Researcher: Which surface does the binder cover? The target is glycine cleavage system protein H from Eubacteriales, and the starting design is a 70-residue minibinder.

Target: MENNTLYSKNHIWVKTDGDLVYMGISNFAQERMKSVMFLNLEDSGSVIHQGDKFGDIESIKTVADLISPVEGIIDEVNEALIDDPDLINDGAEQCWLVKIKNASLSADLMNAETYAECKENL

Starting binder: PPRRYRNRKAELPLTEDQARQLRAALAAASAAAAPEDVRDIYRFIEPRGLDVRIEPLGGGRYLLIHEVPQ

Modeller: It covers a patch where the target's hydrophobic M37, F38 and I60 lie beside its charged E58 and K61. Binder F44, on the second helix, packs across this patch, helped by A10, L12, I41, L50 and H66. Binder R4 and R48 form salt bridges with target E58, and binder D40 with target K61. Every structure and binding effect here is computed rather than measured. Mutations are always in the binder, and each design is compared with the reference, the best so far.

Researcher: Do R3K, E11M and H66M together reduce affinity for the target?

Modeller: No, predicted affinity rises greatly, and this becomes the reference. In the binder's N-terminal loop, R3 has no stable contact, whereas K3 packs against target N40 and bridges the acidic D56 and E58. Both new strand methionines only graze target M37. The binder gives up H66's packing on target F38 and R4's salt bridge. The lysine is a plausible contributor, but it isn't tested alone here.

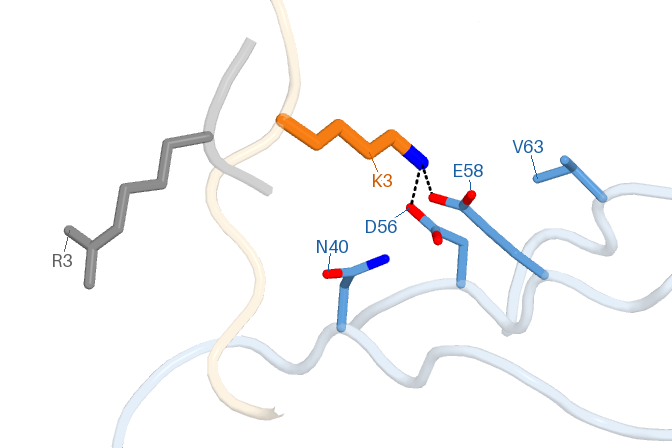
R3K near target N40, D56 and E58, with the old side chain gray, the new one orange and target residues blue. Dashes in these pictures mark polar contacts in a single prediction; the description keeps to bonds found in a majority of the models.

Researcher: Would a K3F, A10P variant be a stronger or a weaker candidate?

Modeller: Much weaker, the prediction says, with no reliable bound arrangement. Phenylalanine cannot replace lysine's salt bridges, and proline may distort the first strand where binder A10 rests on target M37 and F38. Either could be responsible.

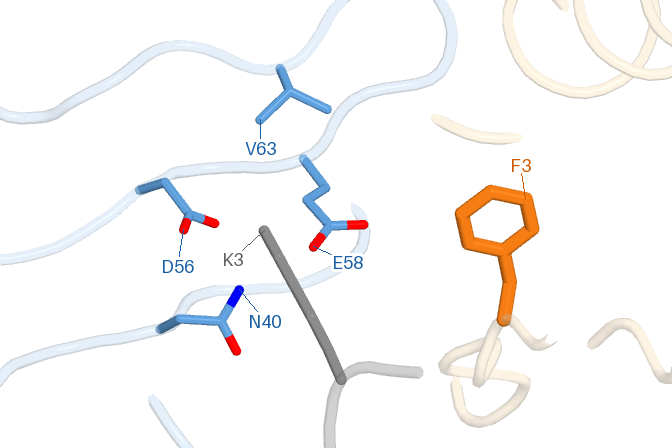
K3F laid onto the earlier design's pose, near target N40, D56 and E58.

Researcher: Would R4Q, N7Q and F44Y disrupt binding?

Modeller: Yes, modelled binding weakens. Binder Q4 still just brushes target N40, and Q7 keeps the hydrogen bond to the backbone of target M37. Y44 trades packing on target E58 for a hydrogen bond, while binder L50 loses target F38. These modest shifts don't identify a cause.

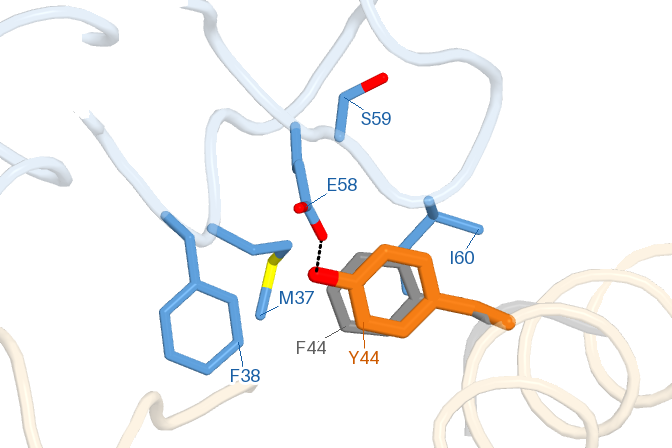
F44Y beside target M37, F38, E58, S59 and I60.

Researcher: Do R6I and F44L compromise recognition of the target?

Modeller: No, predicted recognition improves, making this the reference. Binder R6 hardly reaches the target, but I6 nestles among target L39, L41, V77, L81 and I82, a hydrophobic group well suited to isoleucine. The loop also gains backbone hydrogen bonds, from binder I6 to target L39 and from R4 to target L41. Binder L44 keeps only target M37, so the loop's gains may outweigh a loss on the helix.

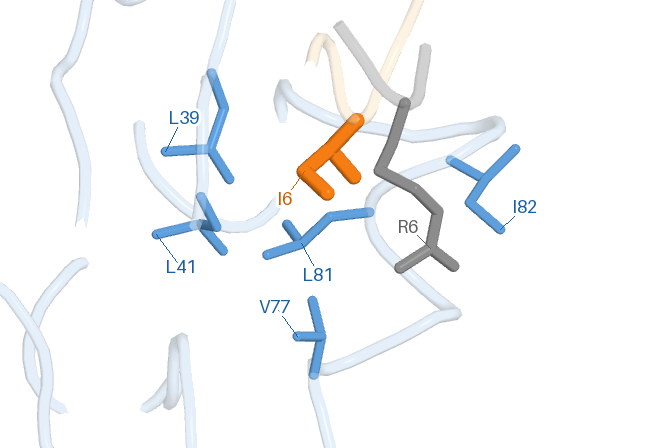
R6I among target L39, L41, V77, L81 and I82, with the old binder laid onto the new pose.

Researcher: Do R4F, D40A and L50I lower affinity?

Modeller: Yes, computed affinity falls sharply, and the binder has no dependable placement. In the reference, binder R4 pairs with target D43, D40 pairs with target K61, and the loop residue L50 leans on target F38. Removing both charges probably hurts, though the mutations can't be separated.

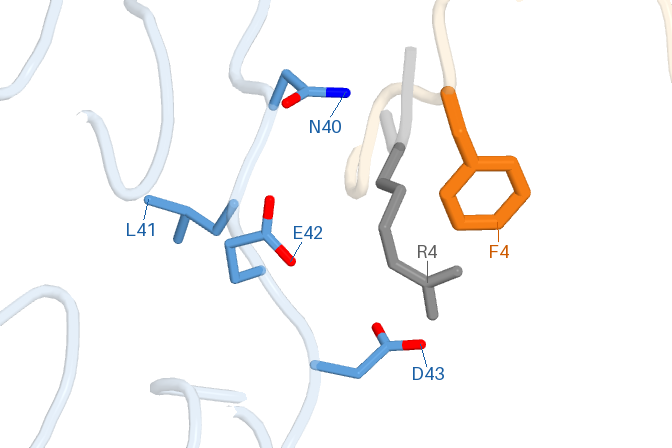
R4F near target N40, L41, E42 and D43.

Researcher: Is R4L with K9E a stronger or a weaker candidate?

Modeller: Far weaker, by prediction. Binder L4 keeps the backbone bond to target L41 but loses the salt bridge to D43, and binder Y5 loses its hydrogen bond and packing with target E58. Strand position 9 makes little contact either way, though shifting the binder toward negative charge may suit this acidic target poorly.

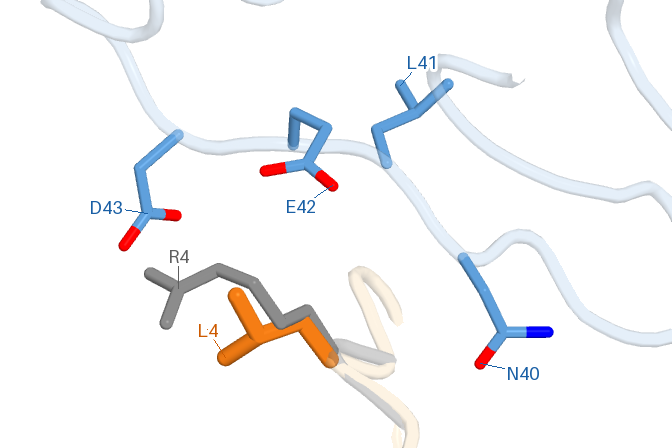
R4L beside target N40, L41, E42 and D43.

Researcher: Would M66L and V68I disrupt binding?

Modeller: Yes, binding is predicted to suffer. On the binder's third strand, L66 packs against target F38, which M66 only skims, and I68 in the following loop touches F38 as V68 does. The contacts don't explain the decline.

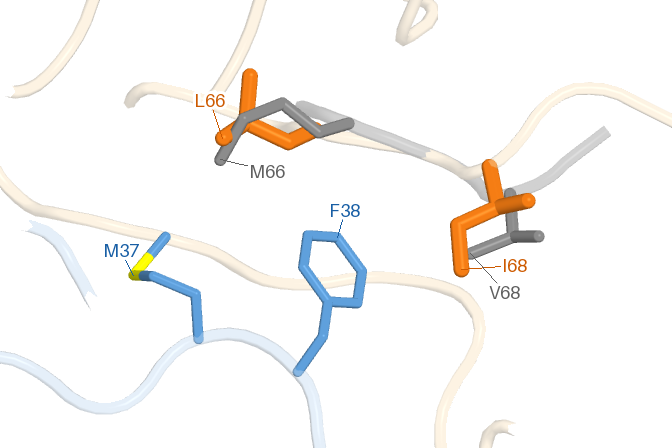
M66L and V68I next to target M37 and F38.

Researcher: Do Y5H, A10G and V68A compromise recognition?

Modeller: Yes, severely in the model, which finds no convincing pose. Binder Y5, A10 and V68 all pack against target F38, and Y5 also hydrogen-bonds to target N40 and E58. Shrinking them together plausibly strips away the cover around F38.

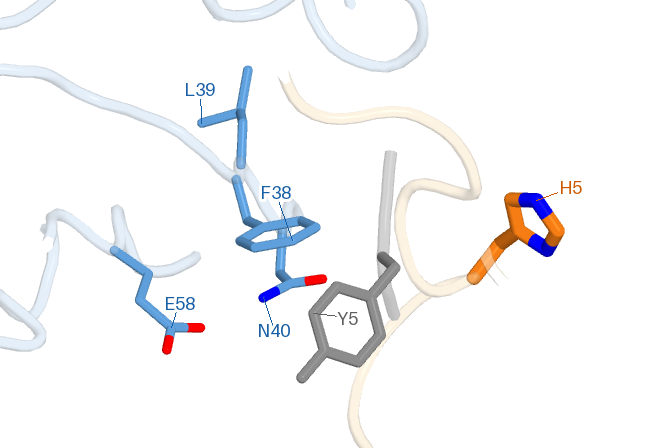
Y5H near target F38, L39, N40 and E58.

Researcher: Do R4Y, L44T and L50V reduce affinity?

Modeller: Yes, expected affinity drops steeply, and the pose is uncertain. Tyrosine lacks the charge to pair with target D43, while threonine and valine offer target M37 and F38 less hydrophobic surface than the leucines do. Any of these could matter.

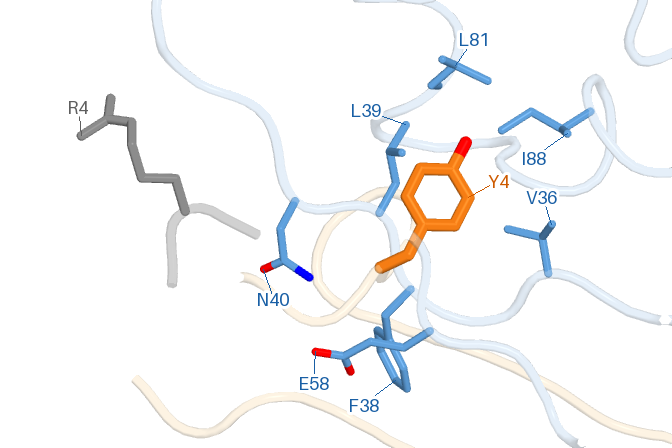
R4Y laid onto the earlier design's pose, with target F38, L39, N40 and E58 among the residues drawn.

Researcher: Would K3R alone make a stronger or a weaker candidate?

Modeller: A weaker one, the model suggests. Arginine still bridges target D56 and E58, but packs against E58 instead of N40. Charge alone is apparently not enough, and lysine's slimmer tip may fit better.

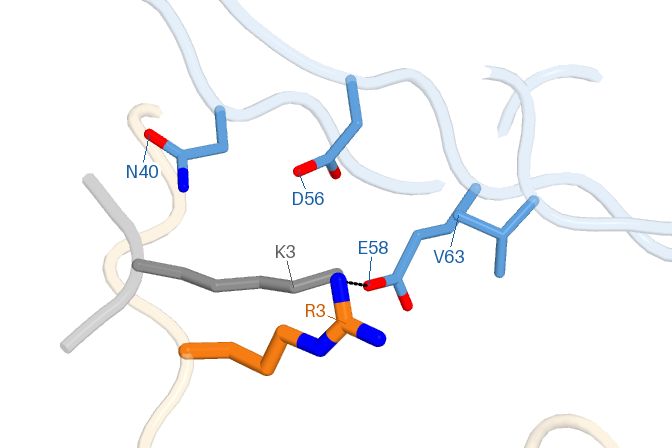
K3R beside target N40, D56 and E58.

Researcher: Would K3R combined with D40N disrupt binding?

Modeller: Yes, predicted binding is badly disrupted. This time binder R3 retains lysine's contacts, including target N40, so that packing cannot wholly explain the preference for lysine. The binder's neutral N40 loses the salt bridge to target K61 and merely brushes I60. Since K3R alone costs less, that lost bridge probably adds to the damage.

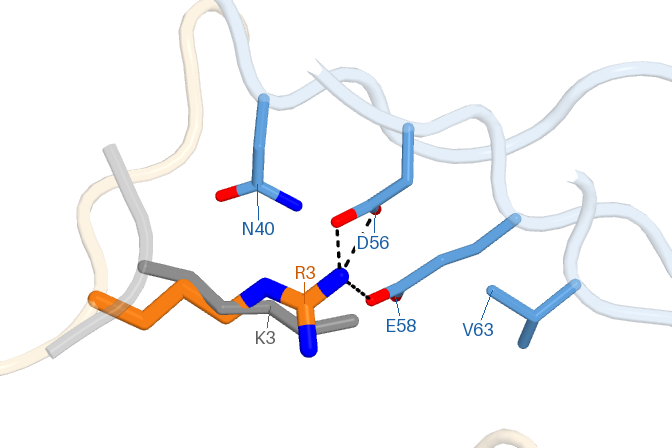
K3R, in the design that also carries D40N, near target N40, D56 and E58.

Researcher: Does N7I compromise recognition?

Modeller: Yes, modelled recognition is far poorer. Binder N7, in the loop, hydrogen-bonds to the backbone of target M37 and L39. Isoleucine bonds to L39 through its own backbone and packs on L39 and L81, but loses the M37 bond. Binder Y5 also loses its hydrogen bonds to target N40 and E58. Although binder L44 gains target F38, the added packing seems a poor exchange for this polar network.

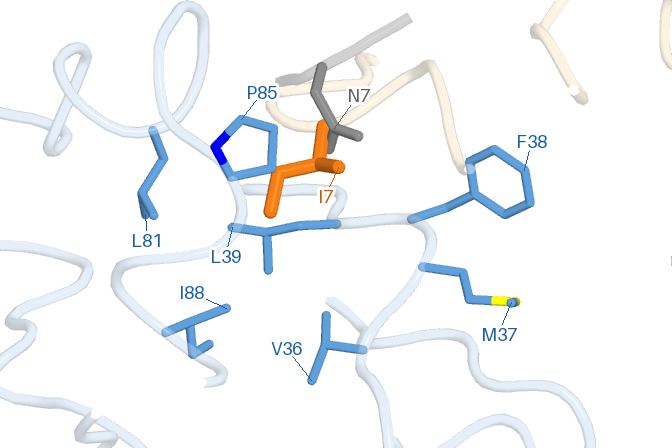
N7I among target M37, F38, L39, L81 and P85.

Researcher: Do R4E and R48S cut affinity?

Modeller: Yes, predicted affinity plunges, leaving no trustworthy pose. Glutamate puts a negative charge where binder R4 meets target D43, and serine removes the salt bridge from helix residue R48 to target E58. Both changes plausibly work against the acidic surface.

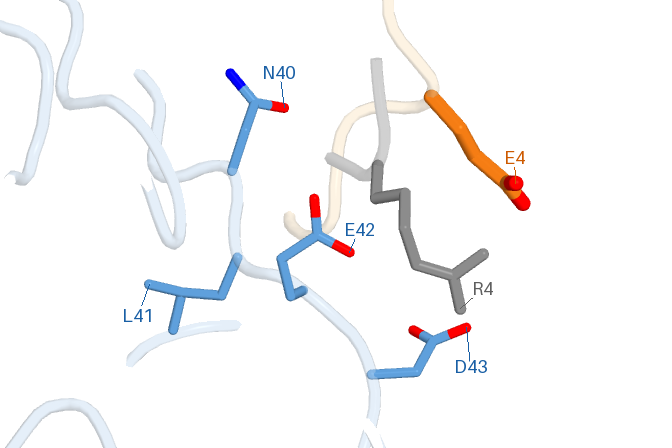
R4E near target L41, E42 and D43.

Researcher: Is D40F a stronger or a weaker candidate?

Modeller: Weaker, as computed. The ring only grazes target I60 and K61, and the salt bridge to K61 disappears. As with asparagine, the missing negative charge is the likely cost.

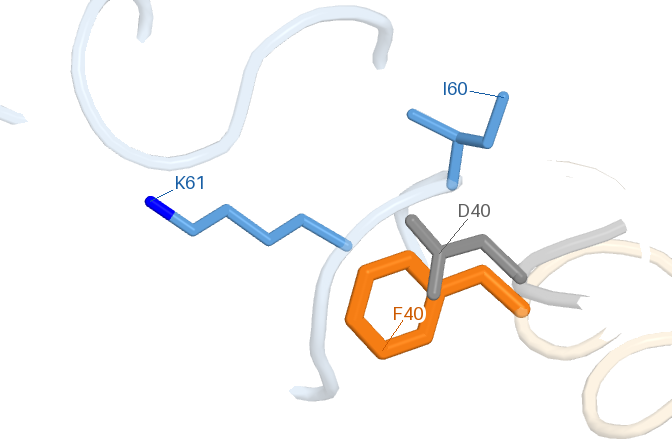
D40F beside target I60 and K61.

Researcher: Would R4I and R8E disrupt binding?

Modeller: Yes, heavily, with no clear binding mode predicted. Isoleucine cannot form binder R4's salt bridge to target D43. R8, in the same loop, scarcely contacts target F38, but reversing its charge could add repulsion from the acidic target. Their shares are unknown.

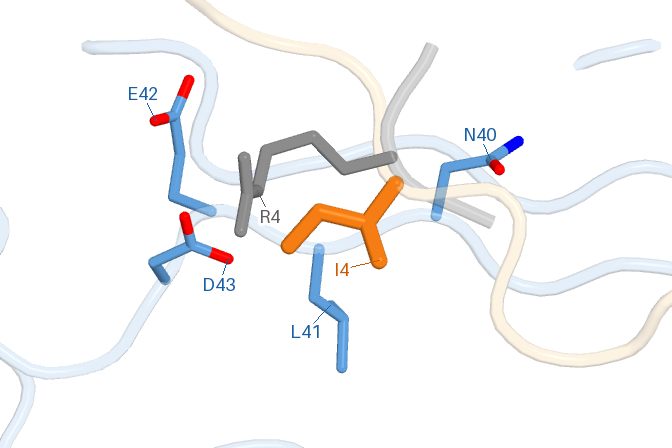
R4I near target L41, E42 and D43.

Researcher: Do L44D, M66Q and V68I compromise recognition?

Modeller: Yes, computed recognition deteriorates greatly, and no pose is well supported. Aspartate brings charge where binder L44 meets target M37, and glutamine adds polarity near M37 and F38. Burying polar groups there is probably costly, though neither mutation is isolated.

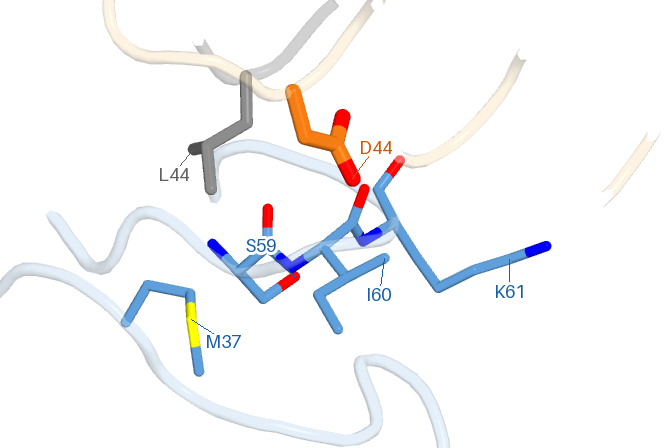
L44D laid onto the earlier design's pose, near target M37, S59, I60 and K61.

Researcher: Does A10F reduce affinity?

Modeller: Yes, predicted affinity falls a long way, and the binder's position is unresolved. Binder A10 fits its methyl group against target M37 and F38, where there is probably no room for a ring.

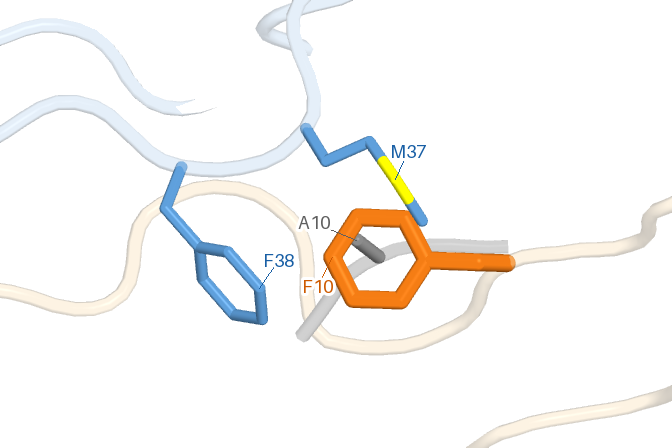
A10F next to target M37 and F38.

Researcher: Would L44F be a stronger or a weaker candidate?

Modeller: Stronger, the prediction says, and it becomes the reference. Where leucine reaches only target M37, the restored ring spans M37, F38, E58, S59 and I60, apparently outweighing binder Y5's lost contact with E58. This also points to R6I as the source of the earlier gain alongside F44L.

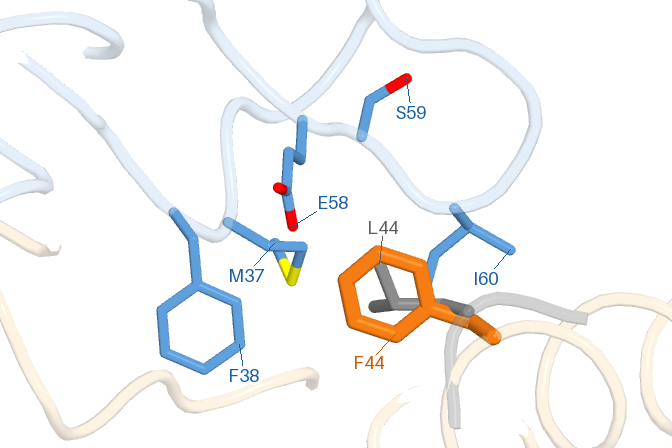
L44F against target M37, F38, E58, S59 and I60.

Researcher: Would N7L disrupt binding?

Modeller: Yes, modelled binding is much worse. Like isoleucine, leucine packs on target L39 and L81 but forfeits the hydrogen bond to M37. Nearby, binder Y5 loses its backbone bond to target N40, R4 its packing on target L41, and I6 its packing on target I82. Asparagine seems to hold the whole loop in place.

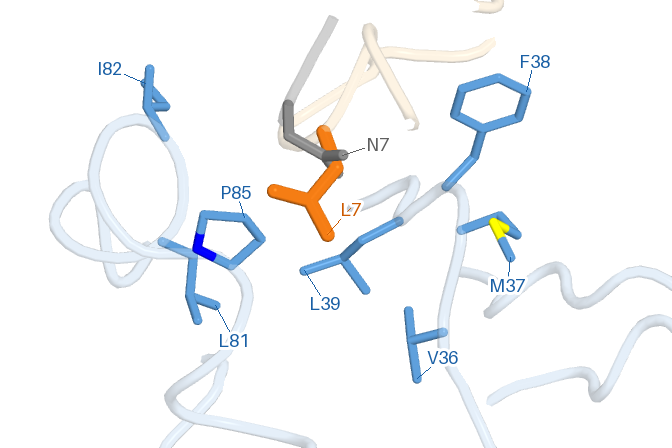
N7L among target M37, F38, L39, L81 and P85.

Researcher: Which design is best overall?

Modeller: The one with F44 restored, which carries R3K, R6I, E11M and H66M. It is predicted to bind far better than the start, with a confidently modelled interface.

Final binder: PPKRYINRKAMLPLTEDQARQLRAALAAASAAAAPEDVRDIYRFIEPRGLDVRIEPLGGGRYLLIMEVPQ

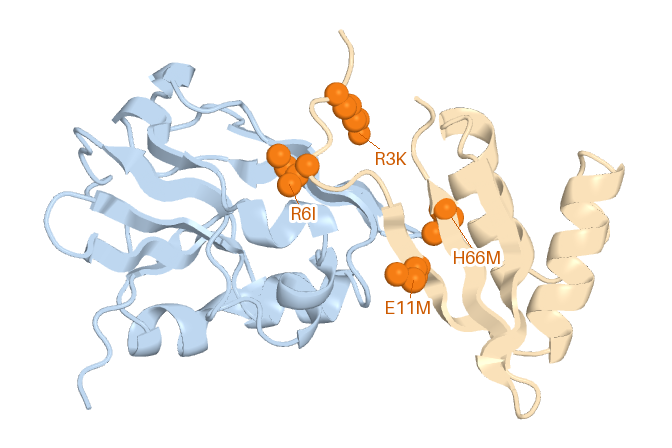
The final complex, with the target pale blue, the binder pale orange and side chains that differ from the start as orange spheres.

Researcher: What does this target want from a binder?

Modeller: The predictions favor a loop hydrogen-bonded along the target strand from M37 to L41. In that loop they favor lysine at binder position 3 for target D56 and E58, isoleucine at 6 for the hydrophobic group around target L39 and L81, and asparagine at 7 for the target backbone. Beyond it, they favor a small alanine at 10 and phenylalanine at 44 against target M37 and F38, and aspartate at 40 opposite target K61.

Keeping binder R4 for target D43, R48 for target E58, and Y5, L50 and V68 around target F38 also looks prudent, although these only change in combinations. The predictions argue against bulk at binder position 10, hydrophobic replacements at 7, a neutral residue at 40 and, less directly, added negative charge on the loop facing the target's acidic residues.